A minibinder for a bacterial nucleoside 2-deoxyribosyltransferase

The target enzyme has the sequence: MVSSYWSERGDEYIRITIITNSIEKRHRPMNQADTIYFAGDLFDHKHLIGNAILADYIEKTSDGRYSCVVPQNFEVVNNRGVEVRNKDLKAVMECDFGLFNFDGPDLDSGTVVEYMFAKLLDIPAVIIRSDIRHSGDGNQNHWNLMVSNYPRVEVVNIFSIGWYREEYQKAGTLDAMTEALYTRIASPIVEALDRVRQTPPLPKPEHFSFDHIYEWAMQFPSNGLAELVDAQFVQDVLERKRAKGLL

The starting binder, of 94 residues, has the sequence: MKFFDLFEKFFDFLDSDAFKELYGEDGEFYYDFFKAMAMMYFMMVKDEFEDNGYDFDDFDDYDFDEDDFFDFFSKMLPEGREAMEEFKKWLESR

This is the structural model for those sequences.
């Protein structure tokens, strides 16, 4: 299901749900796309437009097998802080995959929260690294160590300066360069999504109730997520993901 | 206890023989699980601190109630309660 559920108006949310049912009656070739929560630093115009363009090329390059949820694109949100975080965490919970852009000198705390939330929920993920500075473990940035090496995670390294220069030299226009560059960036991401999609759900310890973790997520302290979701939402998400073999 | 001291000690506990003995062959699963919970908790506390207008450089002076950390883990799962009980024992032995 490809949906925007960030609408604050019930009509828009309900209409999206109704449209999804109608789309199934009109049947798309692949039934429904797998949804990807696309997280990353959104604090300047470069990140906003870059993430939007990349999301578009992931959908194109995958021939519609993946559909990105980019929070900035699908919702006009006037609120900030905890309410925005809760809407983002709801989207993480509902999406089939997470795509996490960890560019920047430090790990963005909001993106780290969303990534860790995804890993608690056994959501397969892809991490993108395109920052040319490559300041890594030698700077004693333990945050990089803390986000790496989780199961069901693929890391895609983008050689930003080299790929930019190569496409710049070939392109006759900025539009042609943008298309060539973002197709090149999206390809390994789609391949990583395909690989992590084939990774089976984590084996759970005996007596570990995974449904309990999804129910706990509704009660997450100090965030008010339980005001946006209920037990029926959790059951619908679990049922859908299990039917897809993702849990 | 100061916030960063608790965070560091918890991660030391996750690497400890006590933690490995508690979970045995499930240790890798619970290590990743509790690491994710701790990171998520700490980042949300950091965000709340900064959202209230405080400079993160002053975070070490923040009056932190370590019982909130213990409650966060203990209320989630029976295993979270067991881990916190073992963590407290591990801390007392230090």
């Amino acid at each position: 299901m490809v949906s925007s559920y960030w609408s604050e108006r019930g009509d828009e949310y309900i209409r999206i749900t109704i449209i999804t049912n109608s789309i199934e009656k009109r049947h798309r070739p692949m039934n429904q796309a797998d949804t990807i929560y696309f997280a990353g630093d959104l604090f300047d115009h470069k990140h906003l437009i870059g993430n939007a363009i990349l999301a578009d090329y992931i959908e194109k390059t995958s021939d519609g097998r993946y559909s990105c949820v980019v929070p900035q694109n699908f919702e006009v949100v006037n609120n900030r802080g905890v309410e925005v975080r809760n809407k983002d965490l709801k989207a993480v919970m509902e999406c089939d995959f997470g795509l996490f852009n960890f560019d920047g000198p430090d790990l963005d705390s909001g993106t780290v929260v969303e990534y860790m939330f995804a890993k608690l929920l056994d959501i397969p993920a892809v991490i993108i690294r395109s920052d040319i500075r490559h300041s890594g473990d030698g700077n004693q940035n333990h945050w990089n160590l803390m986000v790496s090496n989780y199961p069901r995670v693929e890391v895609v390294n983008i050689f930003s300066i080299g790929w930019y220069r190569e496409e710049y030299q070939k392109a006759g226009t900025l539009d042609a360069m943008t298309e060539a560059l973002y197709t090149r960036i999206a390809s390994p991401i789609v391949e990583a999504l395909d690989r992590v999609r084939q990774t089976p759900p984590l084996p759970k310890p005996e007596h570990f109730s995974f449904d309990h973790i999804y129910e706990w997520a509704m009660q997450f302290p100090s965030n008010g997520l339980a005001e946006l979701v209920d037990a029926q939402f959790v059951q619908d998400v679990l049922e859908r993901k299990r039917a897809k073999g993702l849990l | 206890m100061k916030f960063f001291d608790l965070f560091e000690k918890f991660f030391d506990f996750l690497d400890s023989d006590a933690f490995k003995e508690l979970y045995g062959e499930d240790g890798e699963f619970y290590y990743d699980f509790f690491k994710a919970m701790a990171m998520m908790y700490f980042m949300m506390v950091k965000d709340e601190f900064e959202d209230n207008g405080y400079d993160f450089d002053d975070f070490d002076d923040y009056d932190f109630d370590e019982d909130d950390f213990f409650d966060f883990f203990s209320k989630m799962l029976p295993e979270g309660r067991e881990a916190m009980e073992e963590f407290k024992k591990w801390l007392e032995s230090r």

The target site is largely hydrophobic, running from Val112 and Val113 past Met116, Leu120 and Tyr150 to Phe208, Ile213 and Trp216, with polar Arg85 and Ser109 at one end. The binder lays its third helix along it. Below, Arg85 and all residues numbered above 100 belong to the target.

All structures and outcomes here are computed predictions, not measurements. Each mutant is made from the best design so far, called the reference, and compared with it.

The first mutant is Ala36Pro/Asp47Glu, both in the third helix. Ala36 rests on Met116, Leu120 and Tyr150, to which its backbone hydrogen-bonds. Asp47 forms a salt bridge with Arg85 and a hydrogen bond with Ser109. The prediction is that the pair greatly weakens binding. No reliable complex emerges, perhaps because proline disrupts the helix.

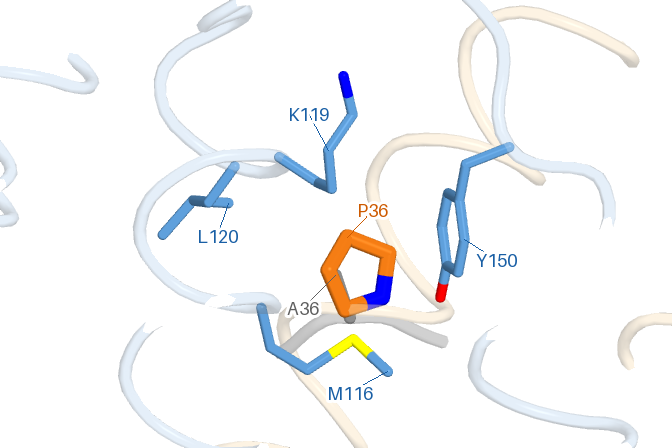
Ala36Pro near Met116, Leu120 and Tyr150, with the old side chain gray, the new one orange and target residues blue. These views use one predicted model apiece and draw its polar contacts as dashes; the text goes by what most predictions agree on, which may be fewer bonds.

Ala36Tyr/Asp47Tyr puts aromatic rings at the same two positions. It seems to diminish predicted affinity sharply. The binder shifts, Tyr36 loses Met116 and the backbone hydrogen bond, and Tyr47 lies against Arg85 and Gly110. Bulk at 36 and lost charge at 47 could both contribute.

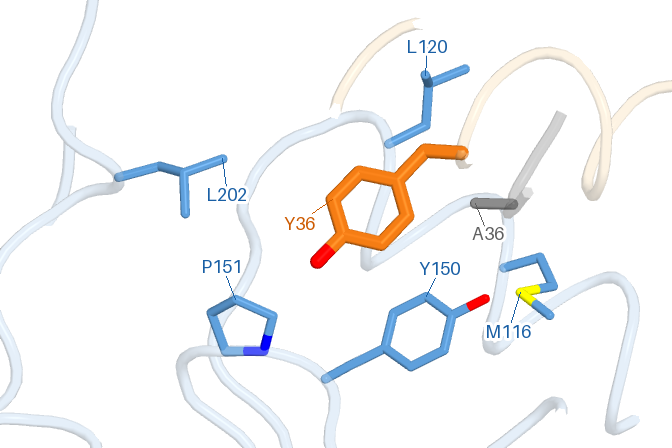
Ala36Tyr near target Met116, Leu120 and Tyr150.

Asp26Ile/Phe33Met alters the early part of that helix, where Asp26 touches Pro205 and Phe33 sits among Leu120, Phe208 and Ile213. The variant is modelled to bind much worse. Ile26 keeps Pro205, but Met33 loses Ile213, suggesting that a flexible chain fills this hollow less well than a ring.

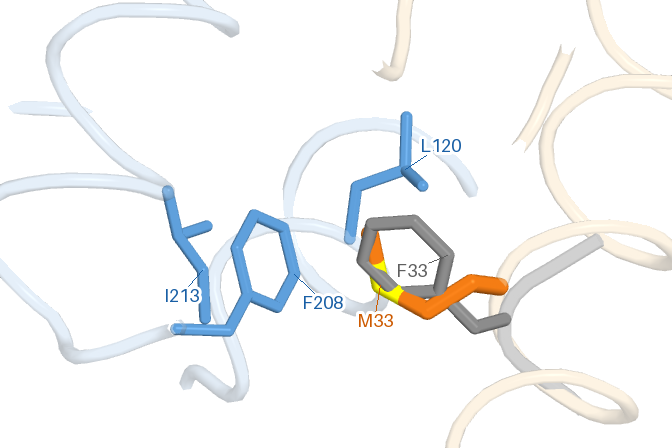
Phe33Met near target Leu120, Phe208 and Ile213.

Phe11Ala/Ala36Leu trims a first-helix ring that touches Met146 and enlarges the alanine facing Tyr150. Binding is expected to weaken. Ala11 makes no lasting contact. Leu36 reaches Lys119 but gives up the backbone hydrogen bond, and Asp32 leaves Tyr150.

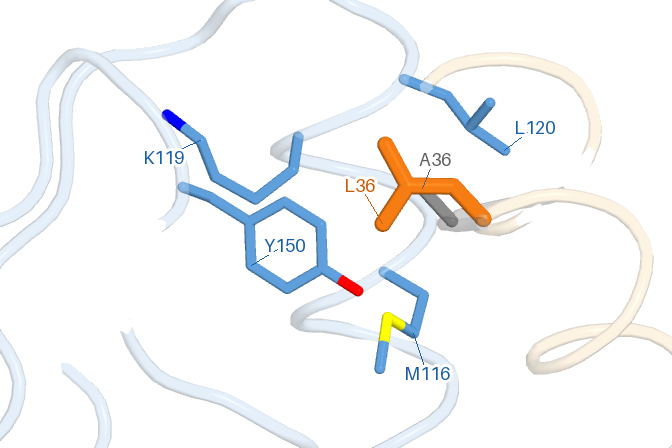
Ala36Leu, from Phe11Ala/Ala36Leu, near target Met116, Lys119, Leu120 and Tyr150.

Ala36Leu/Met76Ala pairs that leucine with a loop replacement. Met76 lies against Ile213 and Trp216, and its backbone hydrogen-bonds to His212. Computed affinity falls. Ala76 retains only Trp216, and Leu36 again lacks the bond to Tyr150. A larger residue at 36 may hold the helix away from the target, though neither leucine mutant isolates the effect.

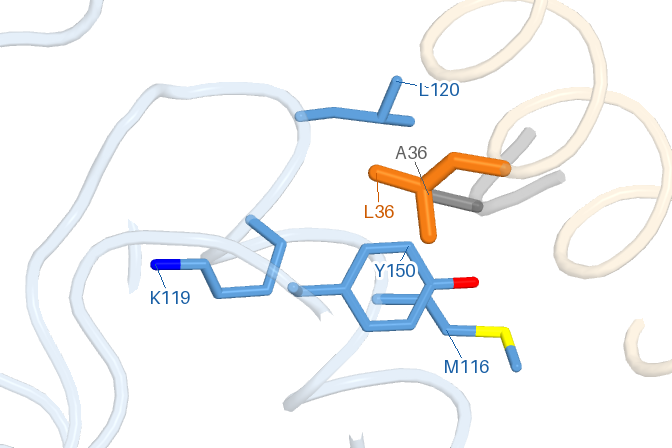
Ala36Leu, from Ala36Leu/Met76Ala, near target Met116, Lys119, Leu120 and Tyr150.

Phe29Tyr/Met76Trp adds a hydroxyl to a third-helix ring lying on Pro205 and Phe208, and enlarges the same loop residue. This variant is predicted to bind better and becomes the reference. Tyr29 keeps both partners, while Trp76 only grazes Trp216 and Gln219. The gain may be indirect, since Met37 now meets Trp216 and Glu79 hydrogen-bonds to His212.

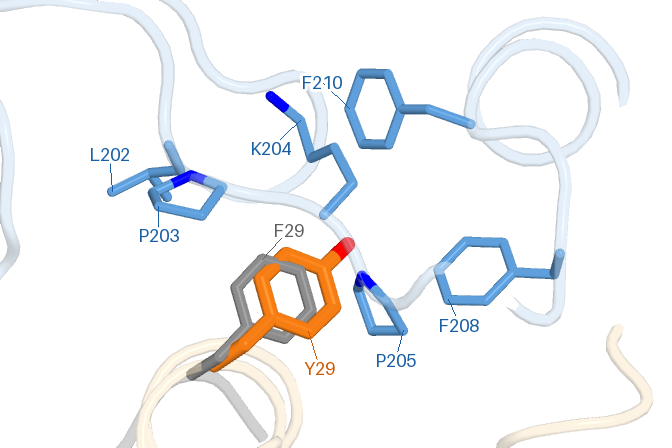
Phe29Tyr near target Leu202, Pro205 and Phe208.

Phe33Gly/Met44Phe removes the ring now touching Leu120 and Ile213 and replaces a methionine, further along the helix, that contacts Val113 and Phe220. The expectation is far weaker binding. No dependable pose is found. Glycine probably empties the hollow and loosens the helix, and Phe44 may add crowding.

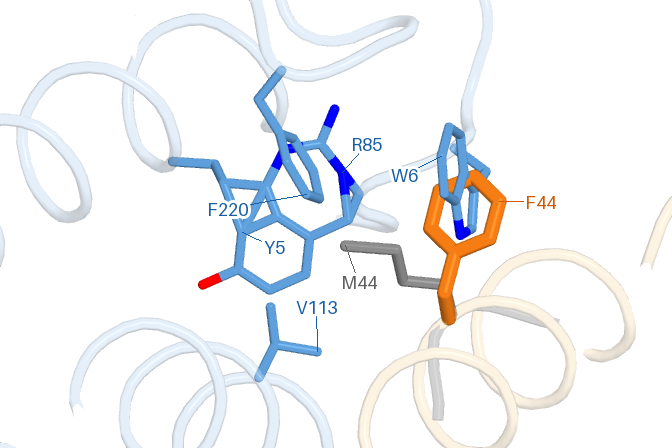
Met44Phe, overlaid on the reference pose, near target Arg85, Val113 and Phe220.

Tyr29Thr/Met43Lys changes the ring on Pro205 and Phe208 and a third-helix methionine on Ser109 and Val112. Predicted affinity drops steeply. Again the binder finds no convincing position. Threonine offers little packing surface, and lysine would bring a charge against the nonpolar Val112.

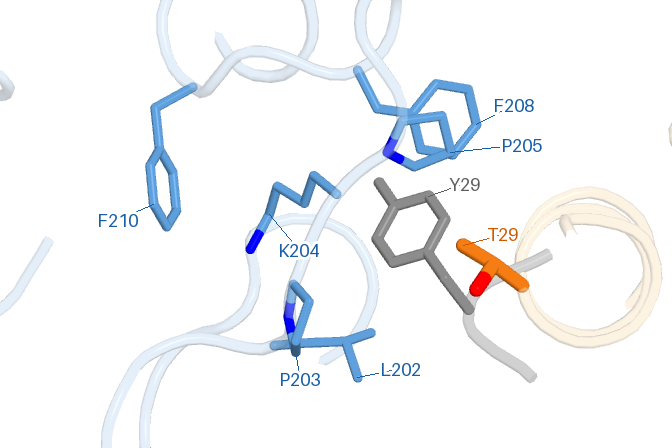
Tyr29Thr near target Leu202, Pro205 and Phe208.

Phe4Glu/Met43Ala shortens that same methionine and replaces a first-helix residue with no lasting target contact. The variant is computed to bind better, and both replacements are carried forward. Ala43 nestles against Val112, Val113 and Trp143, and Glu4 brushes His142. Phe7 gains contact with His142, as do Phe11 and Lys35 with Met146. A small residue at 43 may let the binder settle closer, although Glu4 could share the credit.

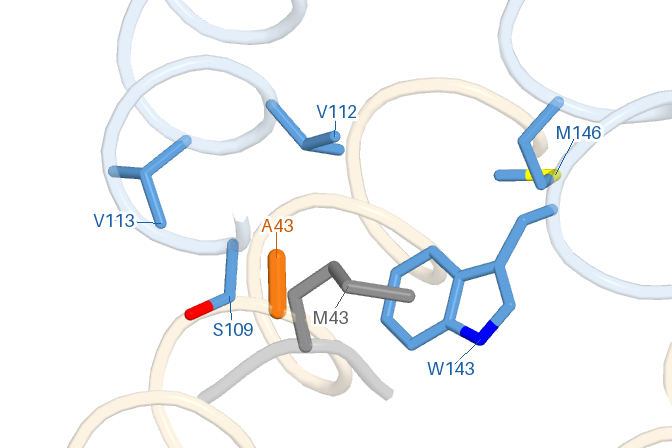
Met43Ala near target Val112, Val113 and Trp143.

Phe33Leu/Asp47Pro replaces the ring on Leu120 and Ile213 and the aspartate bonded to Arg85 and Ser109. Binding is predicted to weaken greatly. Leu33 reaches only Leu120, Pro47 merely touches Ser109, and Glu50 loses its own hydrogen bond to that serine. Both the hydrophobic and the polar anchor appear compromised.

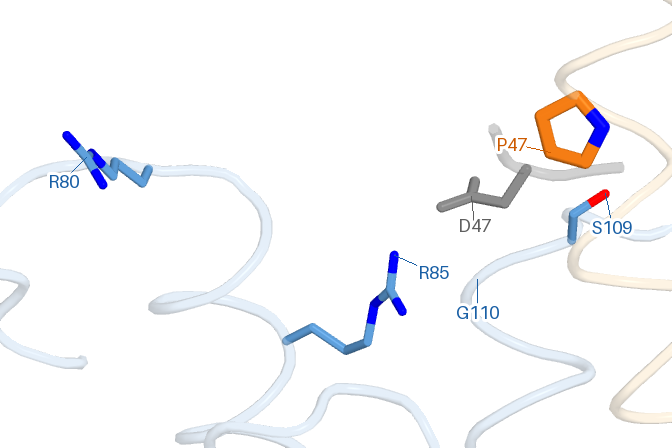
Asp47Pro near target Arg85, Ser109 and Gly110.

Phe33Ala/Phe42Tyr truncates the same ring and adds a hydroxyl to a third-helix residue that skims Trp143. It seems to reduce modelled affinity severely. Ala33 scarcely reaches Leu120, Tyr42 has no stable partner, and Ala36 slips off Leu120. A cavity at 33 is the likelier cause.

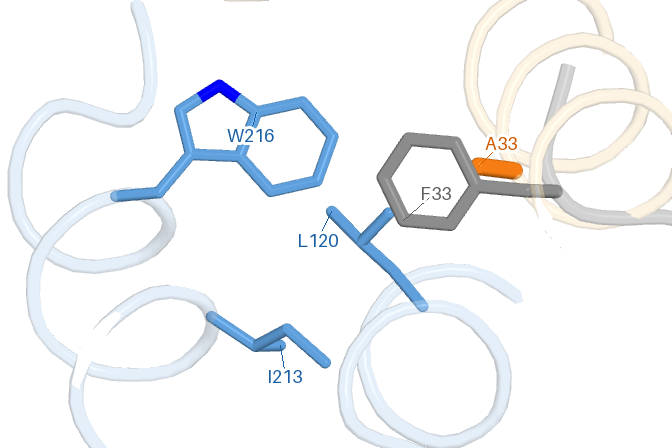
Phe33Ala near target Leu120, Ile213 and Trp216.

Phe33Val/Trp76Phe combines a branched residue facing Leu120 and Ile213 with a smaller ring in the loop, where Trp76 lightly touches Trp216, Gln219, Pro221 and Ser222. The variant is expected to bind much worse. Phe76 lies against Trp216 and Phe220 and gains a backbone hydrogen bond to Trp216, but Val33 retains only Leu120. The closer loop contacts apparently cannot offset that loss.

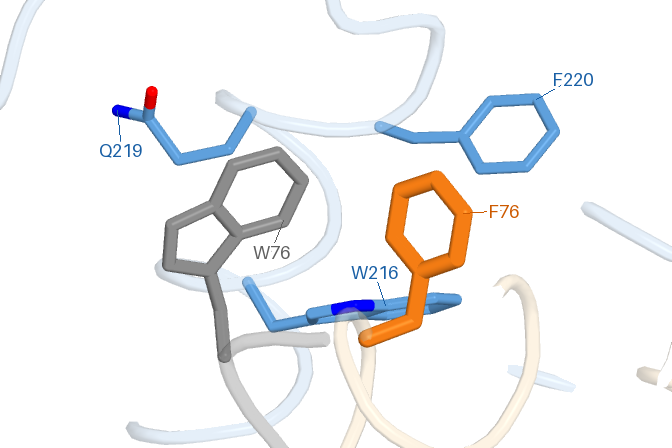
Trp76Phe near target Trp216, Gln219 and Phe220, with the reference overlaid on the new pose.

Phe56Glu/Trp76His changes that lightly engaged tryptophan and a fourth-helix residue that grazes Trp143. The pair is predicted to strengthen binding, making this the new reference. His76 rests on Gln219, Tyr29 gains Leu202, and Phe33 exchanges Ile213 for Phe208 and Trp216. Glu56 lies near the like-charged Asp106, so its contacts do not explain the gain. The rearranged aromatic packing may.

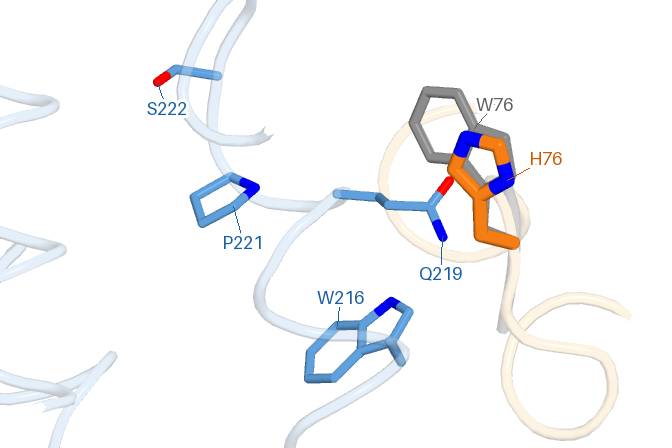
Trp76His near target Trp216, Gln219 and Pro221.

Lys35Ala/Phe72Leu shortens a third-helix lysine lying across Met146 and Tyr150 and a fifth-helix residue on Phe220. Computed affinity declines. Leu72 keeps Phe220, but Ala35 hardly reaches either partner, and Phe7 loses Met146. The lysine's hydrocarbon stem probably supplies useful packing.

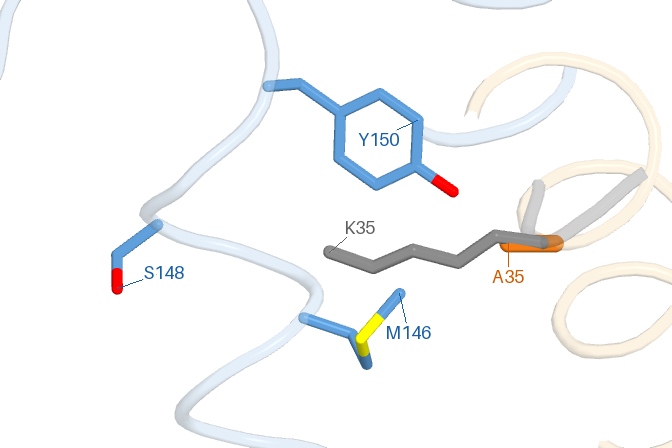
Lys35Ala near target Met146, Ser148 and Tyr150.

Phe33His/Ala43Tyr replaces the ring among Leu120, Phe208 and Trp216 and the alanine against Val112, Val113 and Trp143. The variant is modelled to bind far worse. His33 keeps only Leu120, Tyr43 loses Val113 and Trp143, and Asp47 loses its hydrogen bond to Ser109. Histidine is probably too small and polar for its hollow, and tyrosine too large for its place.

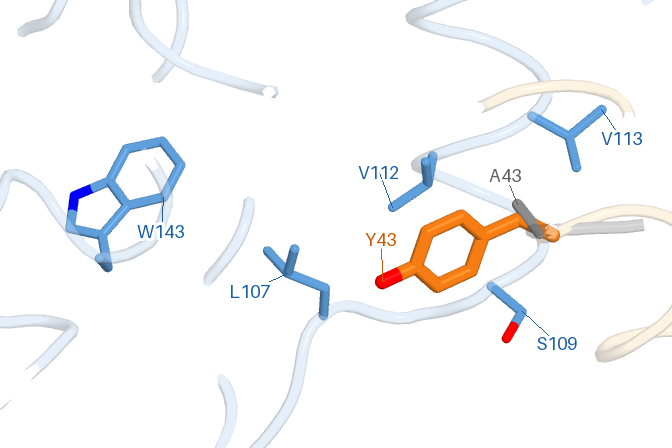
Ala43Tyr near target Ser109, Val112, Val113 and Trp143.

The best design is therefore Phe4Glu/Phe29Tyr/Met43Ala/Phe56Glu/Met76His, predicted to bind far better than the start, with a confidently modelled interface.

Its sequence is: MKFEDLFEKFFDFLDSDAFKELYGEDGEYYYDFFKAMAMMYFAMVKDEFEDNGYDEDDFDDYDFDEDDFFDFFSKHLPEGREAMEEFKKWLESR

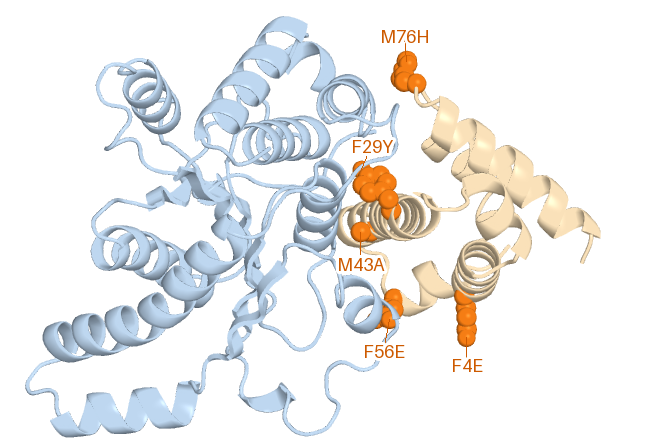
The final complex, with the target pale blue, the binder pale orange and side chains that differ from the start as orange spheres.

Because the replacements came in pairs, the lessons for single positions are inferences. The predictions favor a binder whose third helix carries the interface with a mix of large and small side chains. They favor an aromatic ring at 29 against Pro205 and Phe208, and above all phenylalanine at 33 against Leu120, Phe208 and Trp216, since every mutant that replaces it fares far worse. Alanine suits 36, beside Tyr150, and 43, beside Val112 and Trp143. A long side chain at 35 covers Met146 and Tyr150, and aspartate at 47 pairs with Arg85 and Ser109. Methionines 37, 39, 40 and 44 supply the packing in between.

The periphery appears more tolerant, accepting glutamate at 4 and 56 and tryptophan or histidine at 76. The predictions argue against shrinking 33, adding bulk at 36, placing a charge or a large ring at 43, giving up the aspartate at 47, and putting proline or glycine in the contact helix.